Fitting a helical minibinder to a DUF1878 family protein

A strip of exposed hydrocarbon bordered by charges poses a double problem for a binder: it must cover the greasy side chains without taking water from charged groups and giving them nothing in return. The target here, a DUF1878 family protein from Alphaproteobacteria, presented such a site, built mostly from helices. All that follows about binding comes from computed structures and outcomes, with nothing measured.

The target sequence, possibly one domain of the protein: MTEAEIVEAIEKLRYHVKLLGESMDFDKHPVEALILENDWGPDNISQAHDIFEDWDRRLEQGGKMDSSSFERDFDEKLGIGYQGLKSIILAFYKNDQWTNVCEAYVDSFGKNPSVELKMIARRER

The starting binder, 66 residues long: HPLTEDEREKARRTAKANVLISELDGILAILYAKKAAIPPGSERAKRIDNLIDQAKSLIRKLKAMM

Folding the sequences together gives this model.
């Protein structure tokens, strides 16, 4: 195979992987869908857990959620902007993981969380 | 014991993922053979390394679906 044929084959396979990932049921496999959507490896998902664990510890010690600092941690360590962070929050909350941190983040917006996050404000799983 | 719909979906997804992994493994074998025939650190070697990384990334995604 030529290098150009290899590039084309990889592009076609990437499209098939994308379609297979999009067929997954988010309600049953929210974290797997998140990993696929963000093109994460094991180190990336581990870093996401580490950020959540650090904030869980801060909240447990009487600290307050600071949405800007939480958002900055994801941007600096994972290159994840606000829309990506909303997806992360929704996936972990649906999976019953880090729910207290997810709730604290959403609560930090008071009465004005984004539409997608209002179900967390209402504690709907 | 008949399979649930969830178990059937997982089996279909795993079967499809395994087919795609097999195709990517074949591409990886070709890429490693091409890399062995070129000078280390060349621009062509860097392009081949990038393609190897892309194929490995797709395999990781497919394994996460299984």
């Amino acid at each position: 195979m030529t290098e150009a044929e290899i590039v084309e084959a990889i592009e076609k396979l990437r499209y098939h992987v994308k379609l297979l990932g999009e067929s997954m049921d988010f309600d049953k496999h929210p974290v797997e869908a998140l990993i696929l959507e963000n093109d994460w490896g094991p180190d990336n998902i581990s870093q996401a857990h580490d950020i959540f664990e650090d904030w869980d510890r801060r909240l447990e010690q009487g600290g307050k959620m600071d949405s800007s600092s939480f958002e900055r941690d994801f941007d600096e360590k994972l290159g994840i902007g606000y829309q990506g962070l909303k997806s992360i929050i929704l996936a972990f909350y649906k999976n019953d993981q880090w729910t207290n941190v997810c709730e604290a983040y959403v609560d930090s917006f008071g009465k004005n969380p984004s539409v997608e996050l209002k179900m967390i404000a209402r504690r709907e799983r | 014991h008949p399979l649930t719909e969830d178990e059937r979906e997982k089996a279909r997804r795993t079967a499809k993922a395994n087919v795609l992994i097999s195709e990517l493994d074949g591409i990886l074998a070709i890429l490693y053979a091409k890399k062995a025939a070129i000078p280390p650190g060349s621009e062509r070697a860097k392009r081949i390394d990038n393609l190897i990384d892309q194929a490995k990334s797709l395999i990781r995604k497919l394994k996460a679906m299984m």

In the starting model, the binder's first helix lay along target M1, I6, I10, L13, H16, L20 and M24. Its second helix covered target V7, V17 and L36 and met the charged E3, R14 and D39. Each mutant was made from the best design so far, called the reference, and compared with it. An edit was carried forward only if it improved the prediction.

The edit K34->T shortened a first-helix lysine that hydrogen-bonded to the backbone of target M1 and rested against target I6. Binding was expected to be weaker than the reference's. The mutant could not be placed reliably on the target, so its contacts were unknown, but a short, branched threonine probably lacked the reach to do either job.

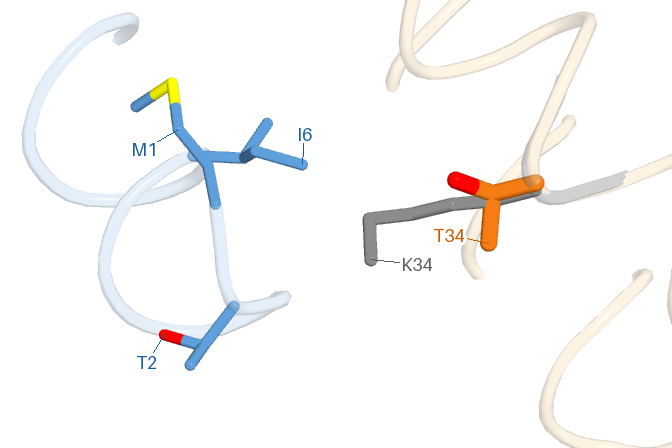
K34->T, overlaid on the earlier design's pose near target M1, T2 and I6, with the old side chain gray, the new one orange and target residues blue. Only one of the repeated predictions is pictured each time, with dashes for its possible hydrogen bonds; the discussion ignores those that don't recur across predictions.

The edit A64->V enlarged a second-helix alanine that only grazed target E32. Once it was made, the predicted interaction was strengthened, and this mutant became the reference. Valine nestled against target E32, I35 and L36, while binder E9 gained a salt bridge to target K28. The added methyl groups plausibly covered nonpolar surface that alanine had left open.

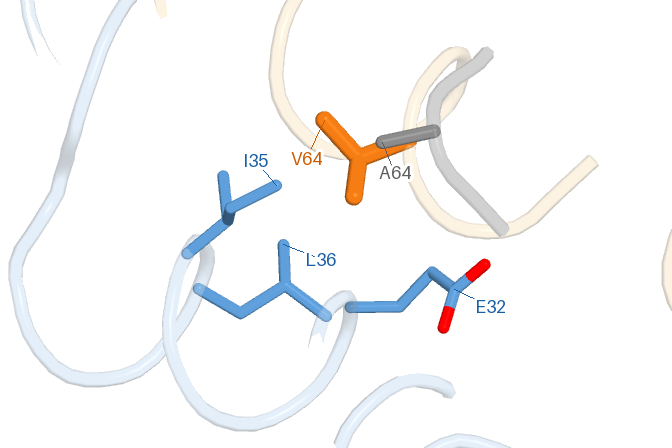
A64->V beside target E32, I35 and L36.

The edit I48->A trimmed a second-helix isoleucine in marginal contact with target E3. In the modelled complex, the mutant bound far less favorably than the reference. No trustworthy pose emerged, and so slight a contact hardly explained the loss. The isoleucine may instead have supported the binder's own fold.

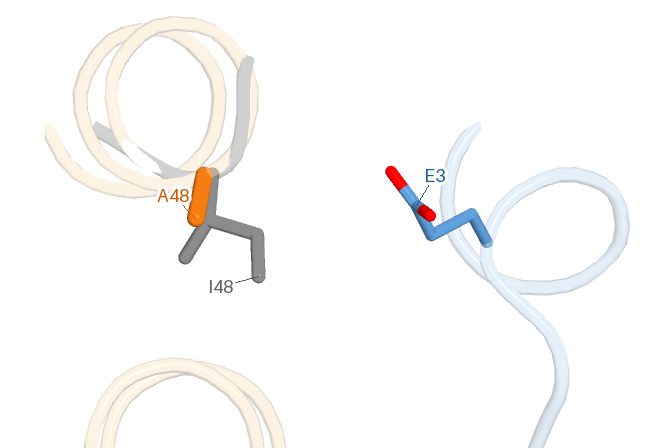
I48->A, overlaid on the earlier design's pose near target E3.

The edit R12->V replaced a first-helix arginine that had no consistent partner on the target. Binding was expected to be on par with the reference's. Valine found no partner either, which suggested that the position lay outside the working interface.

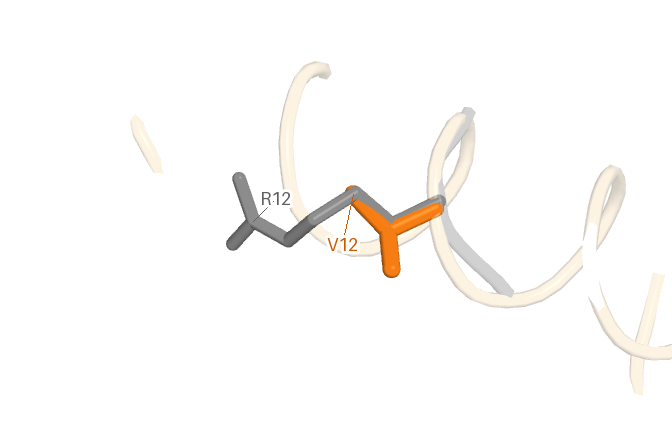
R12->V, with no target residue near enough to be drawn.

The edit I30->M exchanged a branched first-helix side chain, which leaned on target M1, for a flexible one. The predicted interaction was preserved. Methionine met the same residue, and apparently either nonpolar shape could cover it.

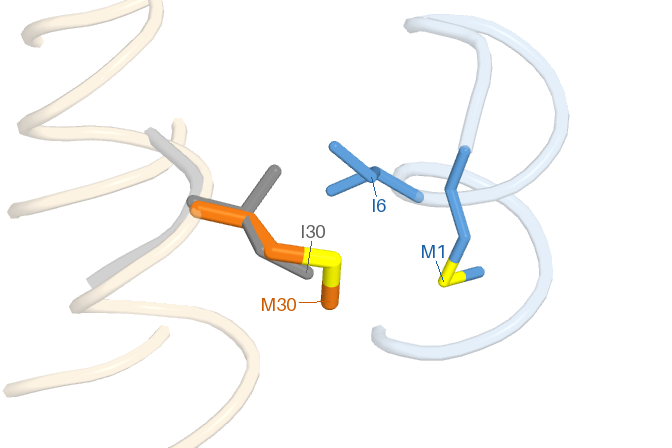
I30->M beside target M1 and I6.

The edit S57->R lengthened a second-helix serine that had hydrogen-bonded to target D39 at the start but only brushed it in the reference. The mutant was computed to bind about as favorably as the reference. Arginine did form a salt bridge with D39. Exposed ion pairs often yield little, because both partners give up contact with water, and that may have applied here.

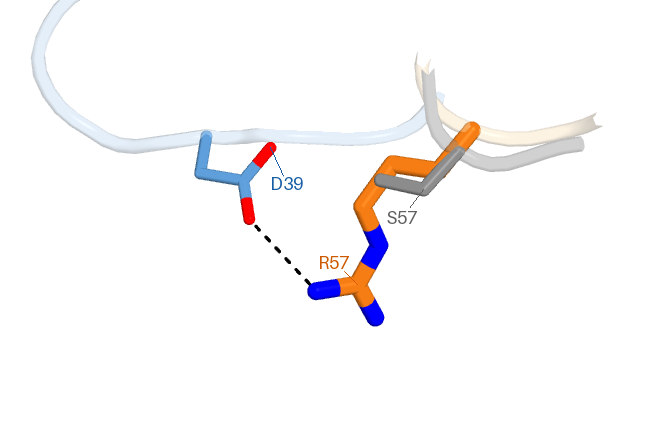
S57->R beside target D39.

The edit R13->T shortened a first-helix arginine that lay across target L20 and M24. Expected binding was level with the reference's. Threonine still reached L20 but no longer M24, a loss perhaps softened because binder M65 also covered that methionine.

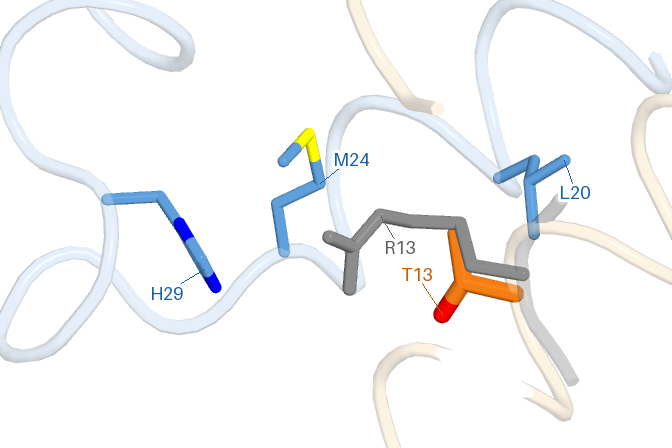
R13->T among target L20, M24 and H29.

The edit I30->K put a charge in place of the isoleucine next to target M1. With this change, the modelled interaction remained much as in the reference. Lysine kept the M1 contact, presumably through its methylene groups. Elsewhere binder I27 met target A9 and binder I48 settled against target E3, without evident benefit.

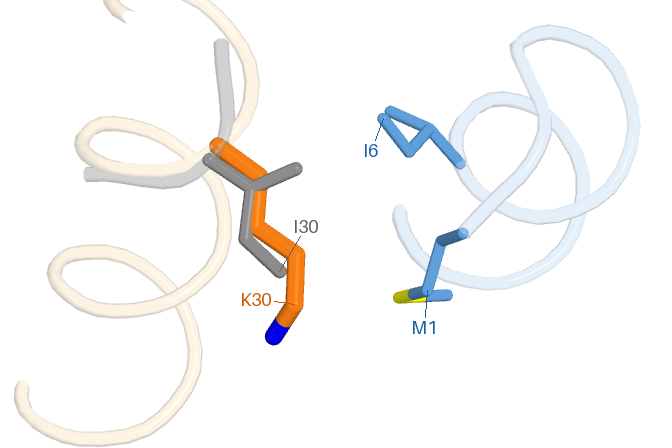
I30->K beside target M1 and I6.

The edit R60->F placed an aromatic ring where a second-helix arginine had skimmed target D39. In the modelled complex, the mutant bound far more favorably, and it became the reference, now carrying both V64 and F60. The ring lay against target G41 and P42, although binder V64 lost touch with target L36. Glycine leaves its backbone accessible and proline offers a nonpolar ring, so together they probably made a good seat for a flat hydrophobic group.

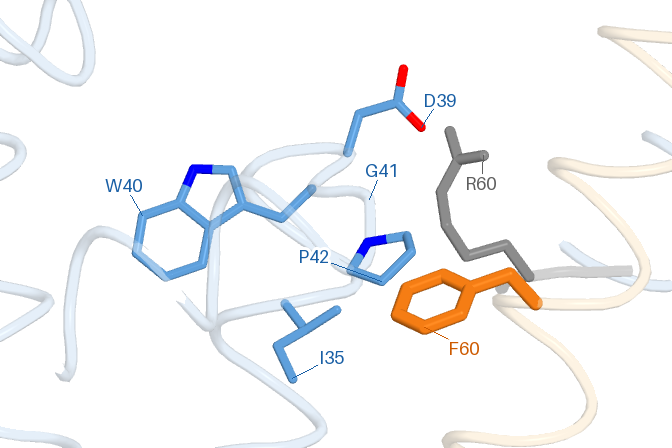
R60->F among target I35, D39, W40, G41 and P42.

The edit L31->P introduced proline at a first-helix leucine that contacted target I6. Binding was expected to match the reference's. Proline scarcely reached I6, but binder I30 and L51 now touched it, while binder I27 lost target I10. Proline usually strains a helix, and this shift in packing may have compensated.

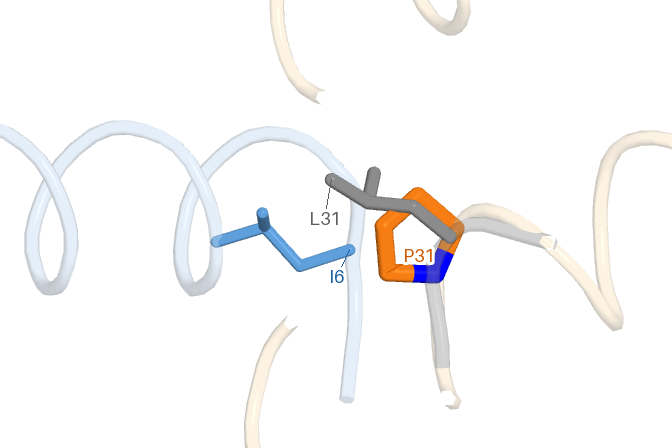
L31->P beside target I6.

The edit R44->E reversed the charge of a second-helix arginine, salt-bridged to target E3 at the start but only loosely in touch with it in the reference. After the reversal, the predicted interaction was essentially unchanged. Glutamate sat close to the like charge of E3, where water and side-chain mobility may have eased the repulsion.

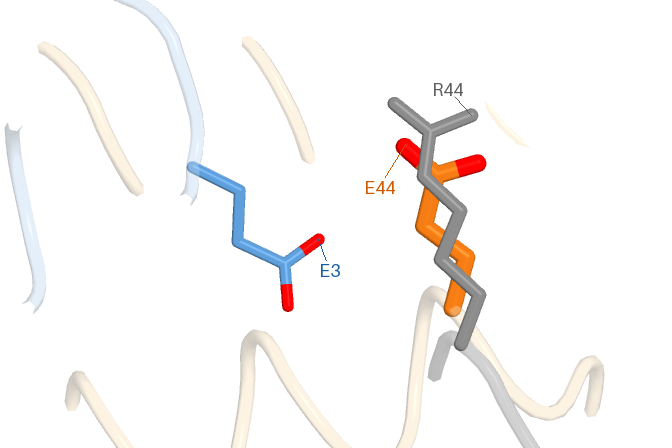
R44->E beside target E3.

The edit K61->M removed the charge from a second-helix lysine that lay against target V17, L36 and D39 and formed a salt bridge with that aspartate. The mutant was computed to bind less favorably than the reference. Methionine kept the packing but lost the bridge, which pointed to the charge as the useful feature. An ion pair beside nonpolar packing may be sheltered enough to matter more than an exposed one.

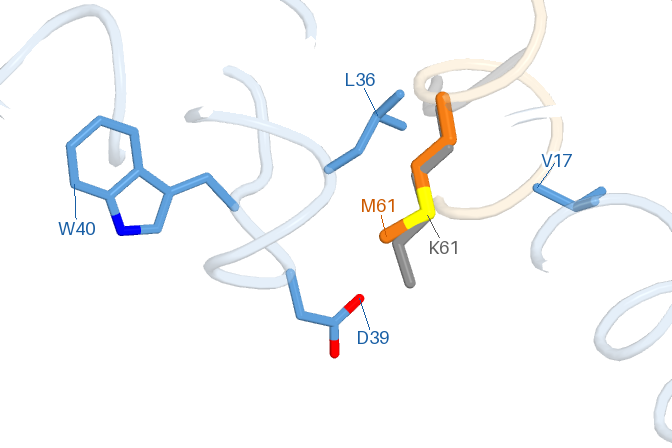
K61->M among target V17, L36, D39 and W40.

The edit L58->A cut back a second-helix leucine resting on target R14 and V17. Expected binding was comparable to the reference's. Alanine made only glancing contact with those residues, and the contacts did not explain why the lost packing cost so little.

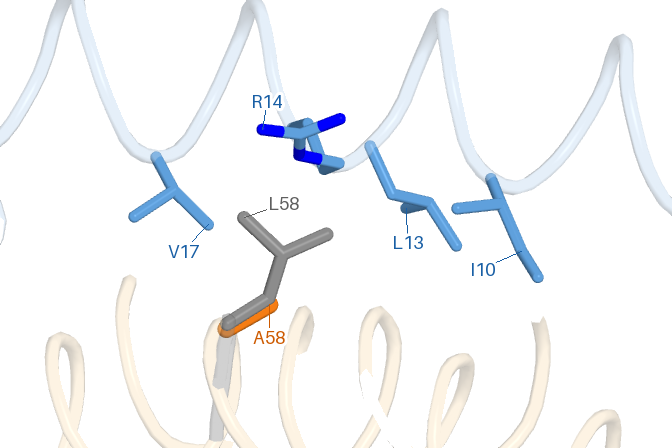
L58->A among target I10, L13, R14 and V17.

The edit V64->K put a long, charged side chain in place of the valine that now leaned mainly on target E32. Once it was made, the predicted interaction was severely undermined. Lysine lay against target I35 and formed no salt bridge with E32. Since valine had also outranked alanine, the position seemed to want compact nonpolar bulk, despite the nearby acid.

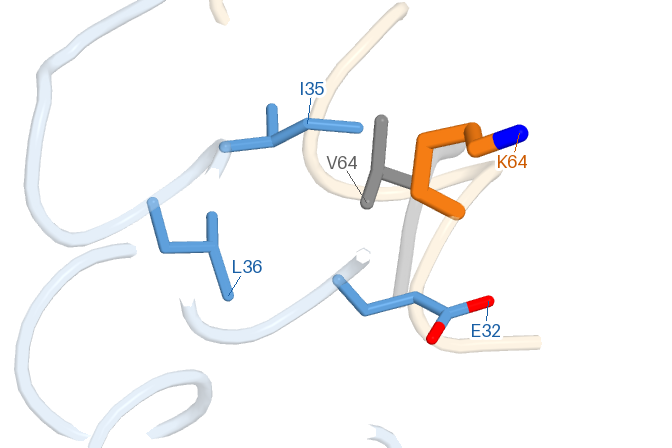
V64->K beside target E32, I35 and L36.

The edit D6->E added a methylene to a first-helix aspartate that was salt-bridged to target K28. In the modelled complex, the mutant bound about as favorably as the reference. Glutamate held no lasting contact with the target. The bridge may have been dispensable because binder E9 also paired with K28.

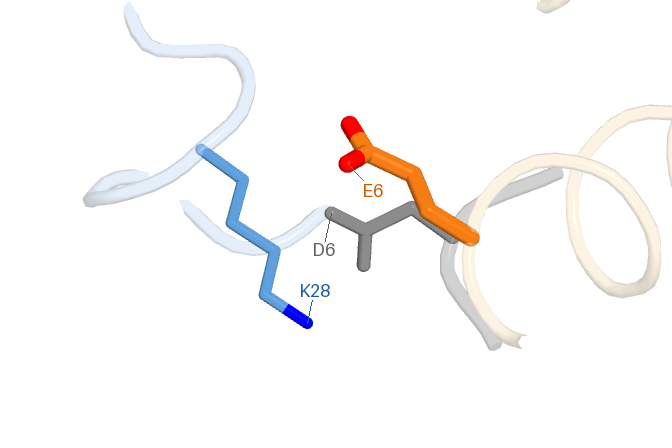
D6->E beside target K28.

The edit L24->F enlarged a first-helix leucine that sat against target L13. Binding was expected to be on par with the reference's. Phenylalanine touched both L13 and target V17, and binder L20 also reached V17. The second helix already covered that valine, so there was perhaps little surface left to bury.

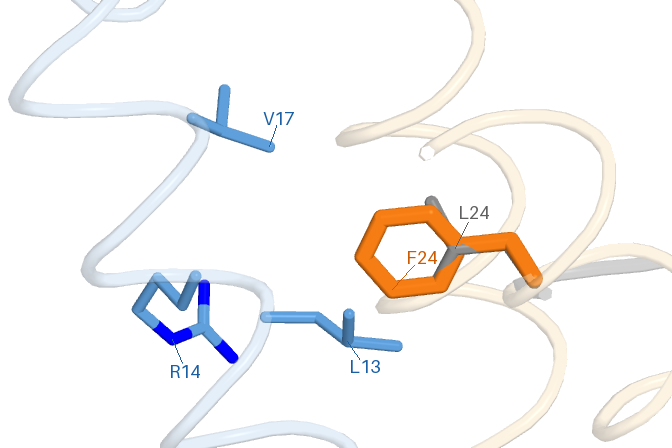
L24->F beside target L13, R14 and V17.

The edit Q54->E turned a second-helix amide, hydrogen-bonded to target R14, into an acid. The computed interaction was preserved. Glutamate formed a salt bridge with R14 and touched target I10, but the greater cost of dehydrating a charge may have cancelled any gain.

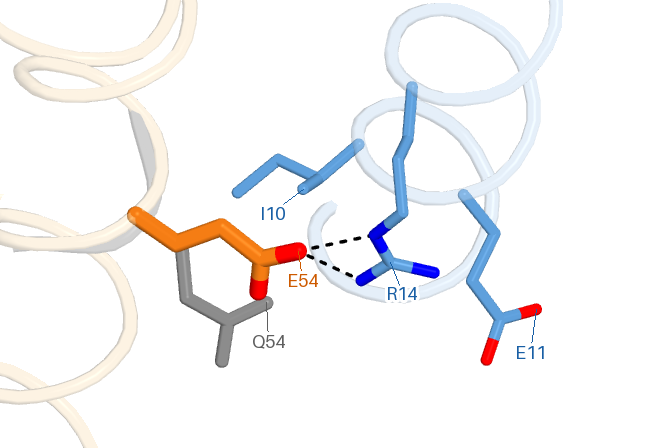
Q54->E beside target I10, E11 and R14.

The edit F60->H substituted a smaller, polar ring for the one lying on target G41 and P42. In the modelled complex, the mutant bound far less favorably than the reference. Histidine kept those contacts and even added a hydrogen bond to the backbone of target W40, so the contacts alone did not account for the drop. Both histidine and arginine ranked far below phenylalanine, suggesting that a hydrophobic face mattered more here than polar bonding.

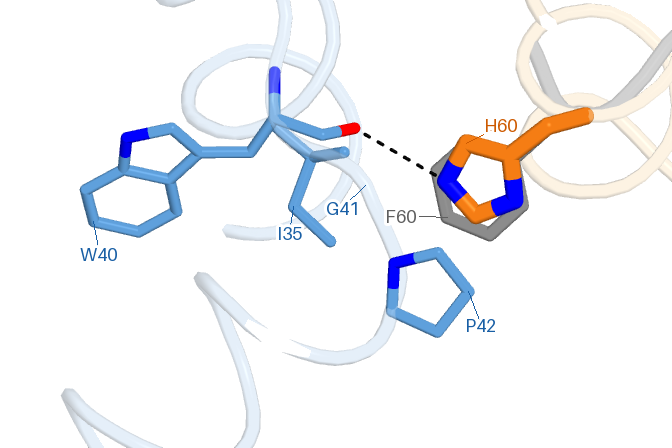
F60->H among target I35, W40, G41 and P42.

The best design overall carried A64->V and R60->F. It was predicted to bind far better than the start, and its interface was modelled with confidence.

Its sequence: HPLTEDEREKARRTAKANVLISELDGILAILYAKKAAIPPGSERAKRIDNLIDQAKSLIFKLKVMM

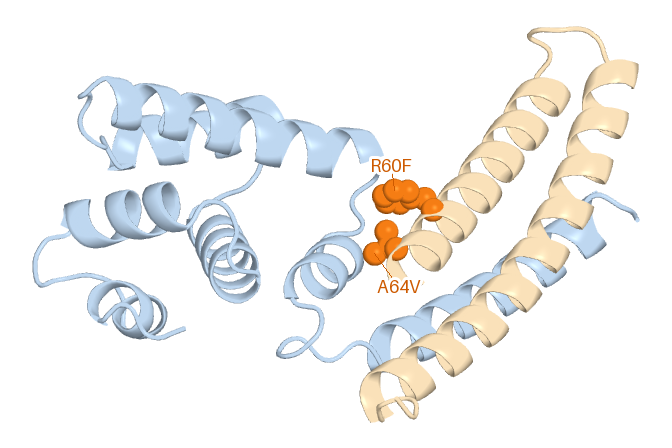
The whole final complex, with the target pale blue, the binder pale orange and the side chains changed from the start, V64 and F60, as orange spheres.

The predictions favored a binder that covered the target's nonpolar strip, here with L20, L24, I27, L51, L62 and M65, although of these only position 24 was varied. The clearest preferences lay near the end of the second helix: a hydrophobic aromatic ring at binder position 60 over target G41 and P42, a compact nonpolar side chain at 64 near target E32 and I35, and a lysine at 61 that both packed and paired with target D39. They also favored keeping the long lysine at binder position 34, which reached the target's M1 backbone, and the isoleucine at 48, possibly for the sake of the fold.

The changes to avoid, by these predictions, were a polar side chain at binder position 60, lysine at 64, loss of the charge at 61, and shortening at 34 or 48. Binder positions 6, 12, 13, 24, 30, 31, 44, 54, 57 and 58 tolerated the edits tried, taken one at a time. Extra salt bridges alone brought no predicted gain, and the improvements came from placing nonpolar side chains on target surface that the binder had left uncovered.